Interviewer: The target is a bacterial histidine phosphatase family protein: MSVLVLVKHALPQIDPMVPANQWRLSEEGQHFSQVLAQRLAQYELDLIFSSVEPKAIETAQIVATALEKPFEVVKDLHEHDRNSVGFLEKKRFEASVAQFFNQPDLLTFGNETANQAHHRFSRAVMGIIEKYTDKNIVLITHGTVLTLFVSRLVGIEPFAFWKDLELPSWVVLSHPDLGLRSVCKSINNENANGGNRS

The starting nanobody is: EVQLVESGGGTVQPGGSLRLSCEVSGTFPRIQNYGWDRQAPGKQRELVATIQRTGKASYADSVKGRFAISRDKDKNTVYLEMNNLKPEDTAVYYCDVIVISRDGGDPEQSWGQGTQVTVSS

How does it sit?

Designer: All structures and binding effects here are inferred by computation, not observed. Numbering is sequential along each chain. The binder's CDR1, CDR2 and framework L47 gather around the target loop from L11 to M17, while its R30 and R53 form salt bridges with target E28. CDR3 reaches from that loop to the target's F87 and K90.

Interviewer: How would you classify the effect of the binder changes I98V/P107F/E108Y on affinity?

Designer: Detrimental, as predicted. In CDR3, F107 reaches more of the target than proline did, including W23 and F87, and Y108 keeps glutamate's contact with target K90. But the shorter V98 loses target P16, and the pose shifts, breaking binder R30's salt bridge. No single change can be blamed.

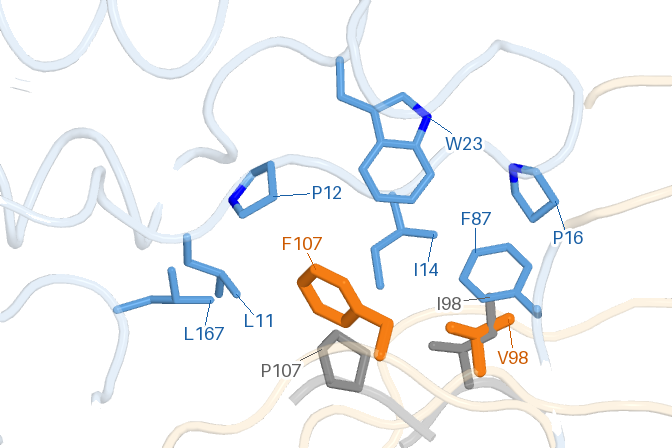
P107F and I98V near target I14, P16 and W23, with old side chains gray, new ones orange and target residues blue. Each close-up shows one of several predicted models, with close polar atoms joined by dashes; the description keeps to bonds found in a majority of the models.

Interviewer: With N33V, does the binder become less sticky?

Designer: Yes, far less in the prediction. This CDR1 asparagine only grazes the target, whereas valine rests against its I14 and P16. The pose shifts and binder Q32 loses hydrogen bonds to target P12 and Q13, so the added hydrophobic contact may come at its neighbour's expense.

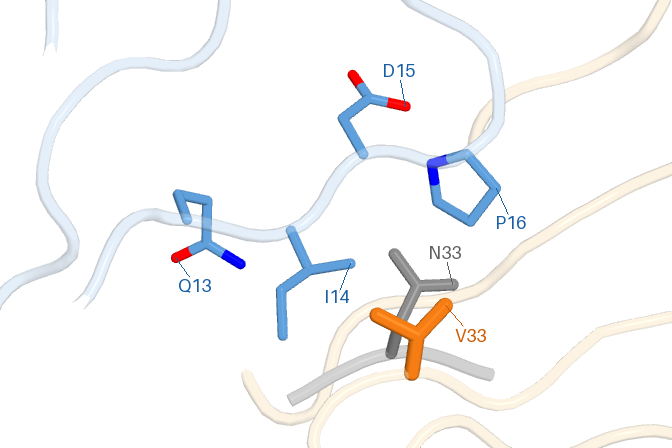
N33V beside target Q13, I14 and P16.

Interviewer: Could S58K/P107F/E108Y give a tighter hold?

Designer: Yes, a tighter predicted hold, and this becomes the working design. In CDR2, K58 keeps serine's contact with target M17 and adds a salt bridge to D15. The pose shifts, with both aromatics making the same contacts as in the first mutant. The difference between those mutants points to gaining K58, keeping I98, or both.

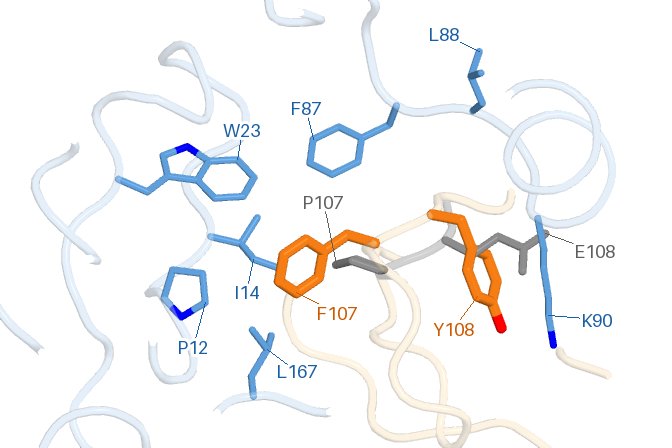
P107F and E108Y with target I14, W23, F87 and K90.

Interviewer: How would Q52S/D103R/G104S change the interaction?

Designer: Its predicted strength stays about the same. In CDR3, R103 forms a salt bridge with target D164 but sits near the positive K163, which S104 now touches. In CDR2, S52 largely gives up target Q13. Gains and losses may cancel, and the changes aren't kept.

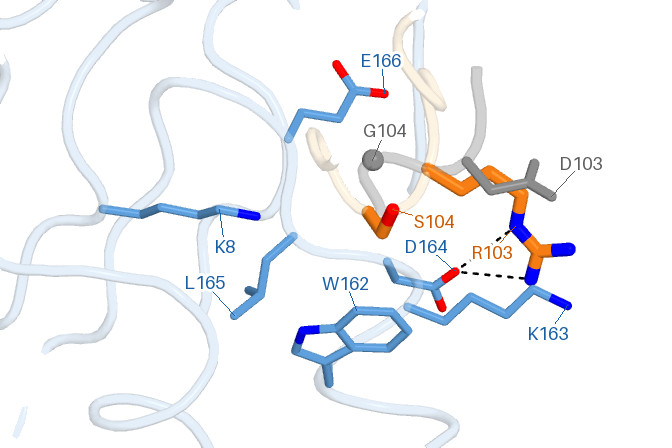
G104S and D103R beside target K163 and D164.

Interviewer: Where does K58P/Y59N/Y108L stand relative to the working design?

Designer: Far behind in predicted binding. Proline loses lysine's contacts with target D15 and M17, while position 59 remains peripheral. L108 adds target L88 and F93, and the pose shifts. The lost salt bridge is a plausible cost, though this mutant doesn't isolate it.

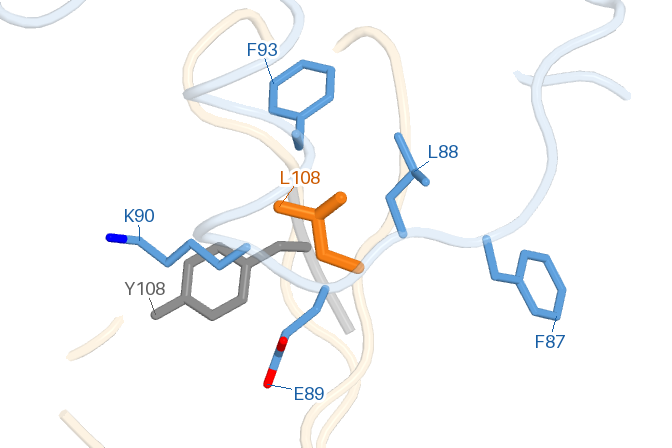
Y108L among target L88, K90 and F93.

Interviewer: Does G104D make the binder stickier?

Designer: No, it is modelled as less sticky. Aspartate keeps the backbone hydrogen bond to target K8 and adds one to K163, but brings negative charge near target E94. That repulsion, or losing glycine's flexibility, may outweigh the gain.

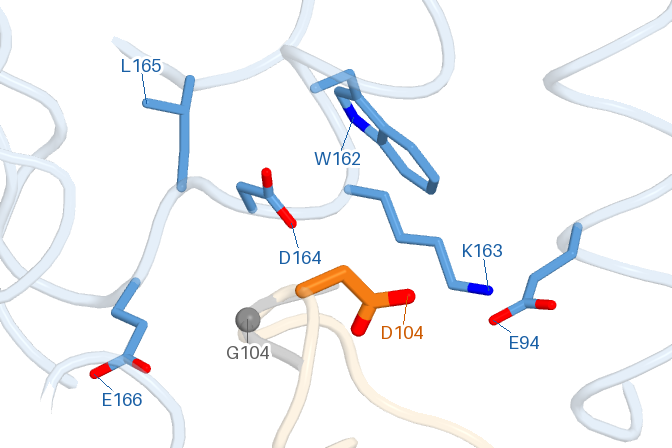
G104D near target E94 and K163.

Interviewer: Is Q32D enhancing, neutral or detrimental for affinity?

Designer: Neutral in the prediction, so glutamine stays. Aspartate retains the contact with target I14 and adds a hydrogen bond to Q13. Meanwhile CDR3 loses contacts with target K8 and K163, perhaps offsetting that.

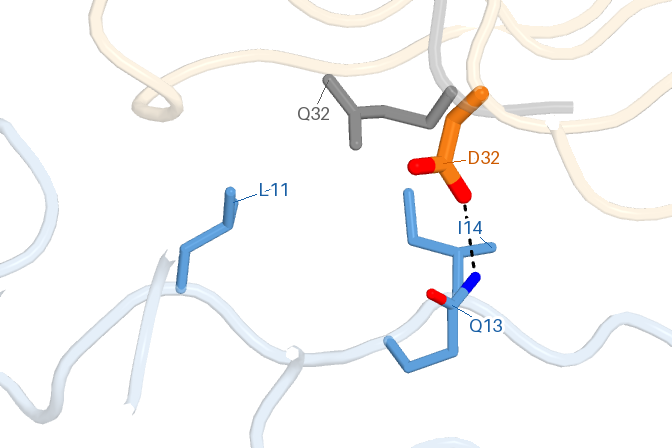
Q32D beside target Q13 and I14.

Interviewer: Is the Y59F/G105K/D106P mutant less sticky?

Designer: Yes, it is expected to be. Position 59 still only skims target M17. Replacing the lightly engaged G105 with lysine adds a hydrogen bond to target K163's backbone but puts positive charge near K8. P106 trades aspartate's salt bridge with target R82 and contact with F93 for L11 and I14. Either CDR3 change could be costly.

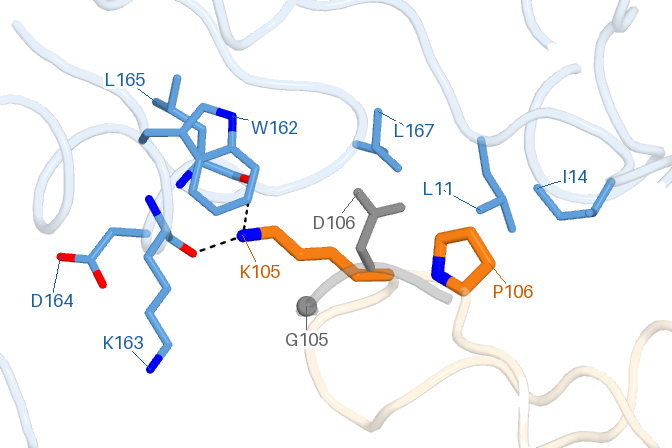
G105K and D106P with target L11, I14 and K163.

Interviewer: Could Q109N tighten the hold?

Designer: No, the computed hold is looser. Both residues at this CDR3 position lie against target F87 and form a backbone hydrogen bond with L88. Asparagine is one carbon shorter, but the contacts don't explain the loss.

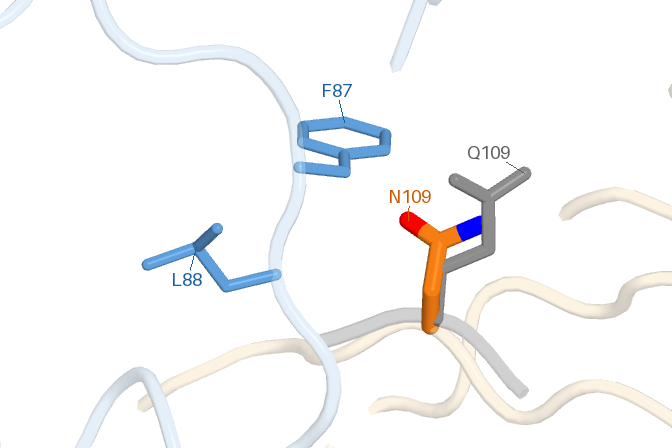
Q109N beside target F87 and L88.

Interviewer: How would Y108L alone affect the interaction?

Designer: It is predicted to weaken it. Tyrosine leans on target K90, while leucine also touches F87 and F93. The pose shifts and binder I98 loses target F87, suggesting that leucine's new contacts disturb existing ones.

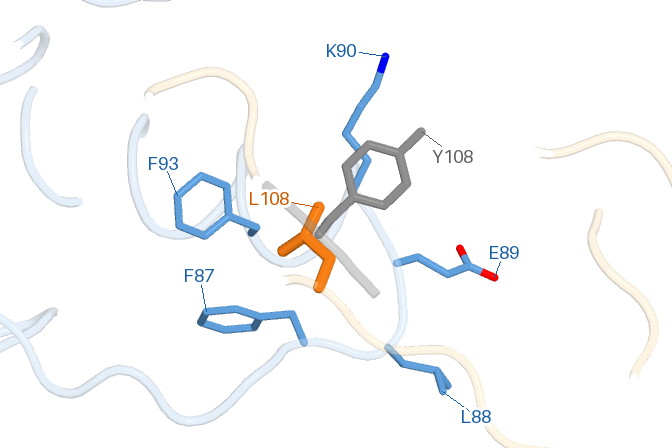
Y108L with target F87, K90 and F93.

Interviewer: And where does Y108D stand?

Designer: Level with the working design in predicted binding, so tyrosine stays. Aspartate hardly reaches target K90, but in the shifted pose binder Q32 gains hydrogen bonds to target P12 and Q13. The aromatic ring therefore seems dispensable, and leucine's penalty probably involves more than losing it.

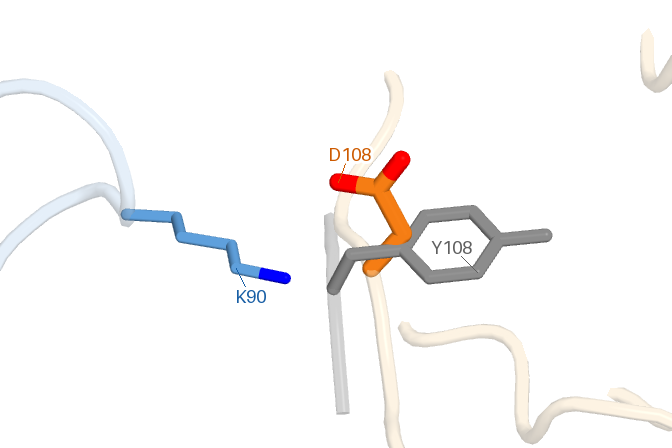
Y108D near target K90.

Interviewer: Does Q109K make the binder stickier?

Designer: Yes, stickier by prediction, and it joins the working design. Lysine keeps glutamine's contact with target F87 and backbone bond to L88. Elsewhere, binder T50 gains target M17 while CDR3 loses contacts with K8 and K163. Lysine forms no salt bridge, so the contacts leave the improvement largely unexplained.

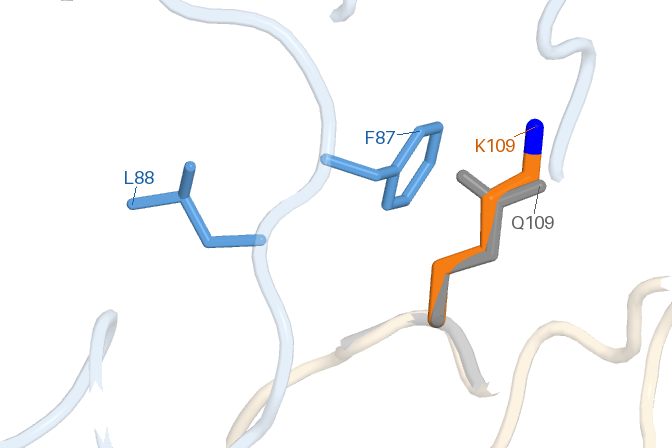
Q109K beside target F87 and L88.

Interviewer: With K109 in place, how would you classify Y108L?

Designer: Strongly detrimental to predicted affinity. Leucine keeps target K90 but exchanges E89 for F93. The pose shifts, separating binder I98 from target F87 and binder F107 from target L11. Every L108 mutant so far touches F93 and moves the binder, so leucine may draw it into a poorer fit.

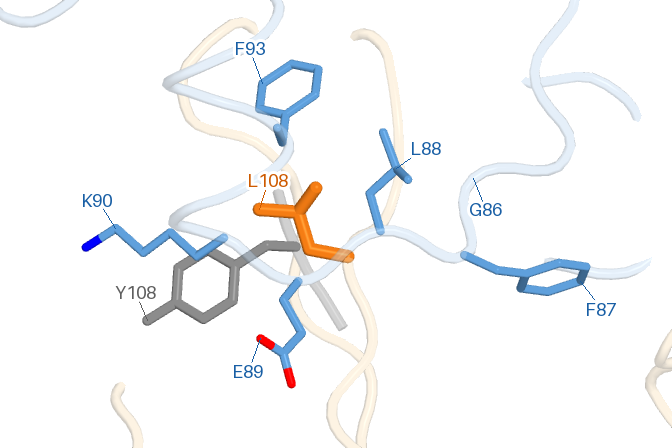
Y108L amid target F87, E89, K90 and F93.

Interviewer: With I98T, does the binder lose stickiness?

Designer: Yes, according to the prediction. Threonine keeps target I14 and F87 but loses P16, just as valine did. Isoleucine's longer hydrophobic side chain appears better suited to spanning this patch.

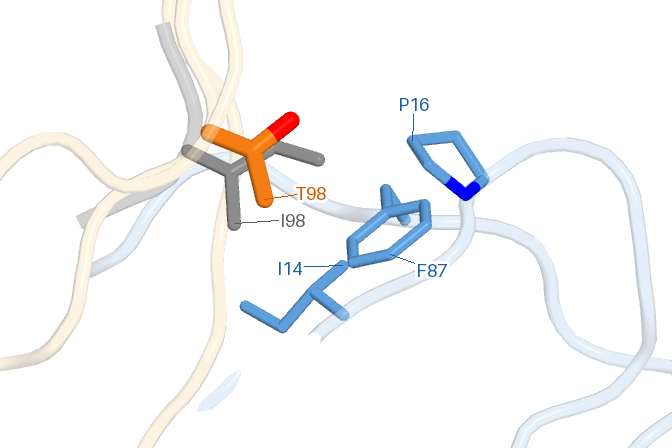
I98T among target I14, P16 and F87.

Interviewer: Could F107Y give a tighter hold?

Designer: No, the modelled hold stays similar, and phenylalanine remains. Tyrosine keeps target I14 and W23 while letting go of L11, P12 and L167. An aromatic ring against the retained pair may be enough.

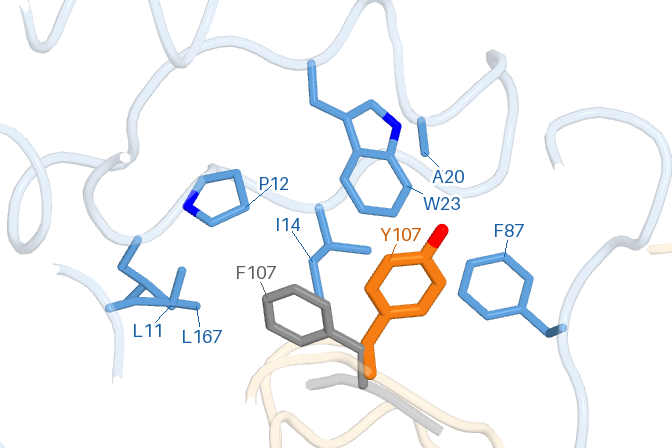
F107Y with target L11, I14, W23 and L167.

Interviewer: What would D103S do to the interaction?

Designer: Little, as far as predicted strength goes, so it isn't kept. Serine removes a negative charge near target D164 but makes only glancing contact itself. That repulsion apparently costs little.

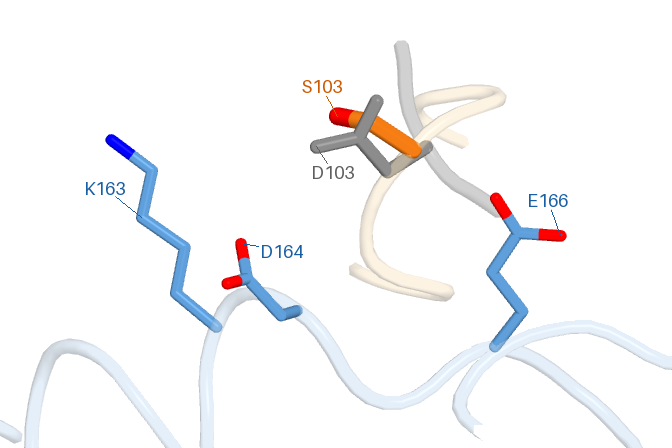
D103S near target K163, D164 and E166.

Interviewer: Where does D106Y stand against the working design?

Designer: Ahead in predicted binding, and it is carried forward. Tyrosine gives up aspartate's salt bridge with target R82, keeps F93 and W162, and adds a hydrogen bond to E94. Binder R30 also loses its salt bridge to target E28. A ring probably suits those aromatic neighbours better than a carboxylate, with the hydroxyl able to serve the nearby acid.

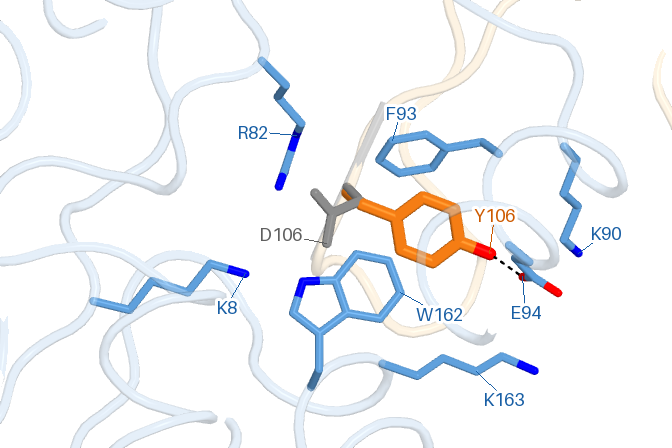
D106Y with target R82, F93, E94 and W162.

Interviewer: Which design comes out best overall?

Designer: The one carrying S58K/D106Y/P107F/E108Y/Q109K. It is predicted to bind far better than the start, with a confidently modelled interface. Its sequence is: EVQLVESGGGTVQPGGSLRLSCEVSGTFPRIQNYGWDRQAPGKQRELVATIQRTGKAKYADSVKGRFAISRDKDKNTVYLEMNNLKPEDTAVYYCDVIVISRDGGYFYKSWGQGTQVTVSS

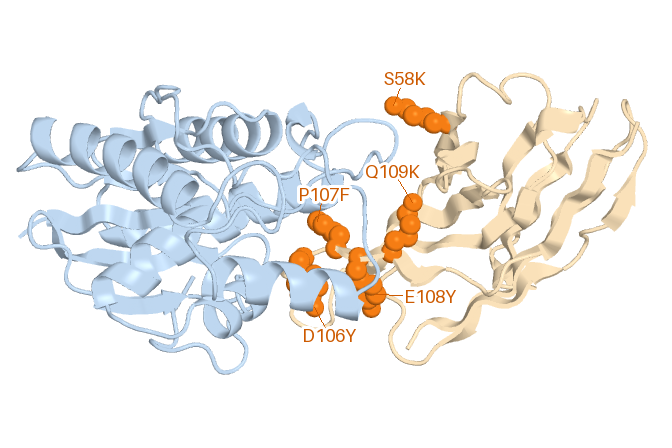
The final complex, with the target pale blue, the binder pale orange and side chains that differ from the start as orange spheres.

Interviewer: What does this target want from a binder?

Designer: The predictions favor hydrophobic cover for the target's L11 to M17 loop: binder L47 and T50 against target P16 and M17, isoleucine at 98 spanning target I14, P16 and F87, and phenylalanine or tyrosine at 107. Lysine at 58 complements target D15, although its contribution is never isolated. They also favor tyrosine at 106, against target F93, E94 and W162, and lysine at 109, beside target F87 and L88. Binder position 108 accepts tyrosine or aspartate, and 32 and 103 tolerate the changes tried.

They disfavor leucine at binder position 108, valine at 33, aspartate at 104, asparagine at 109 and a smaller side chain at 98. Extra contacts from one side chain can accompany weaker predicted binding, so each change needs judging by what the whole interface keeps.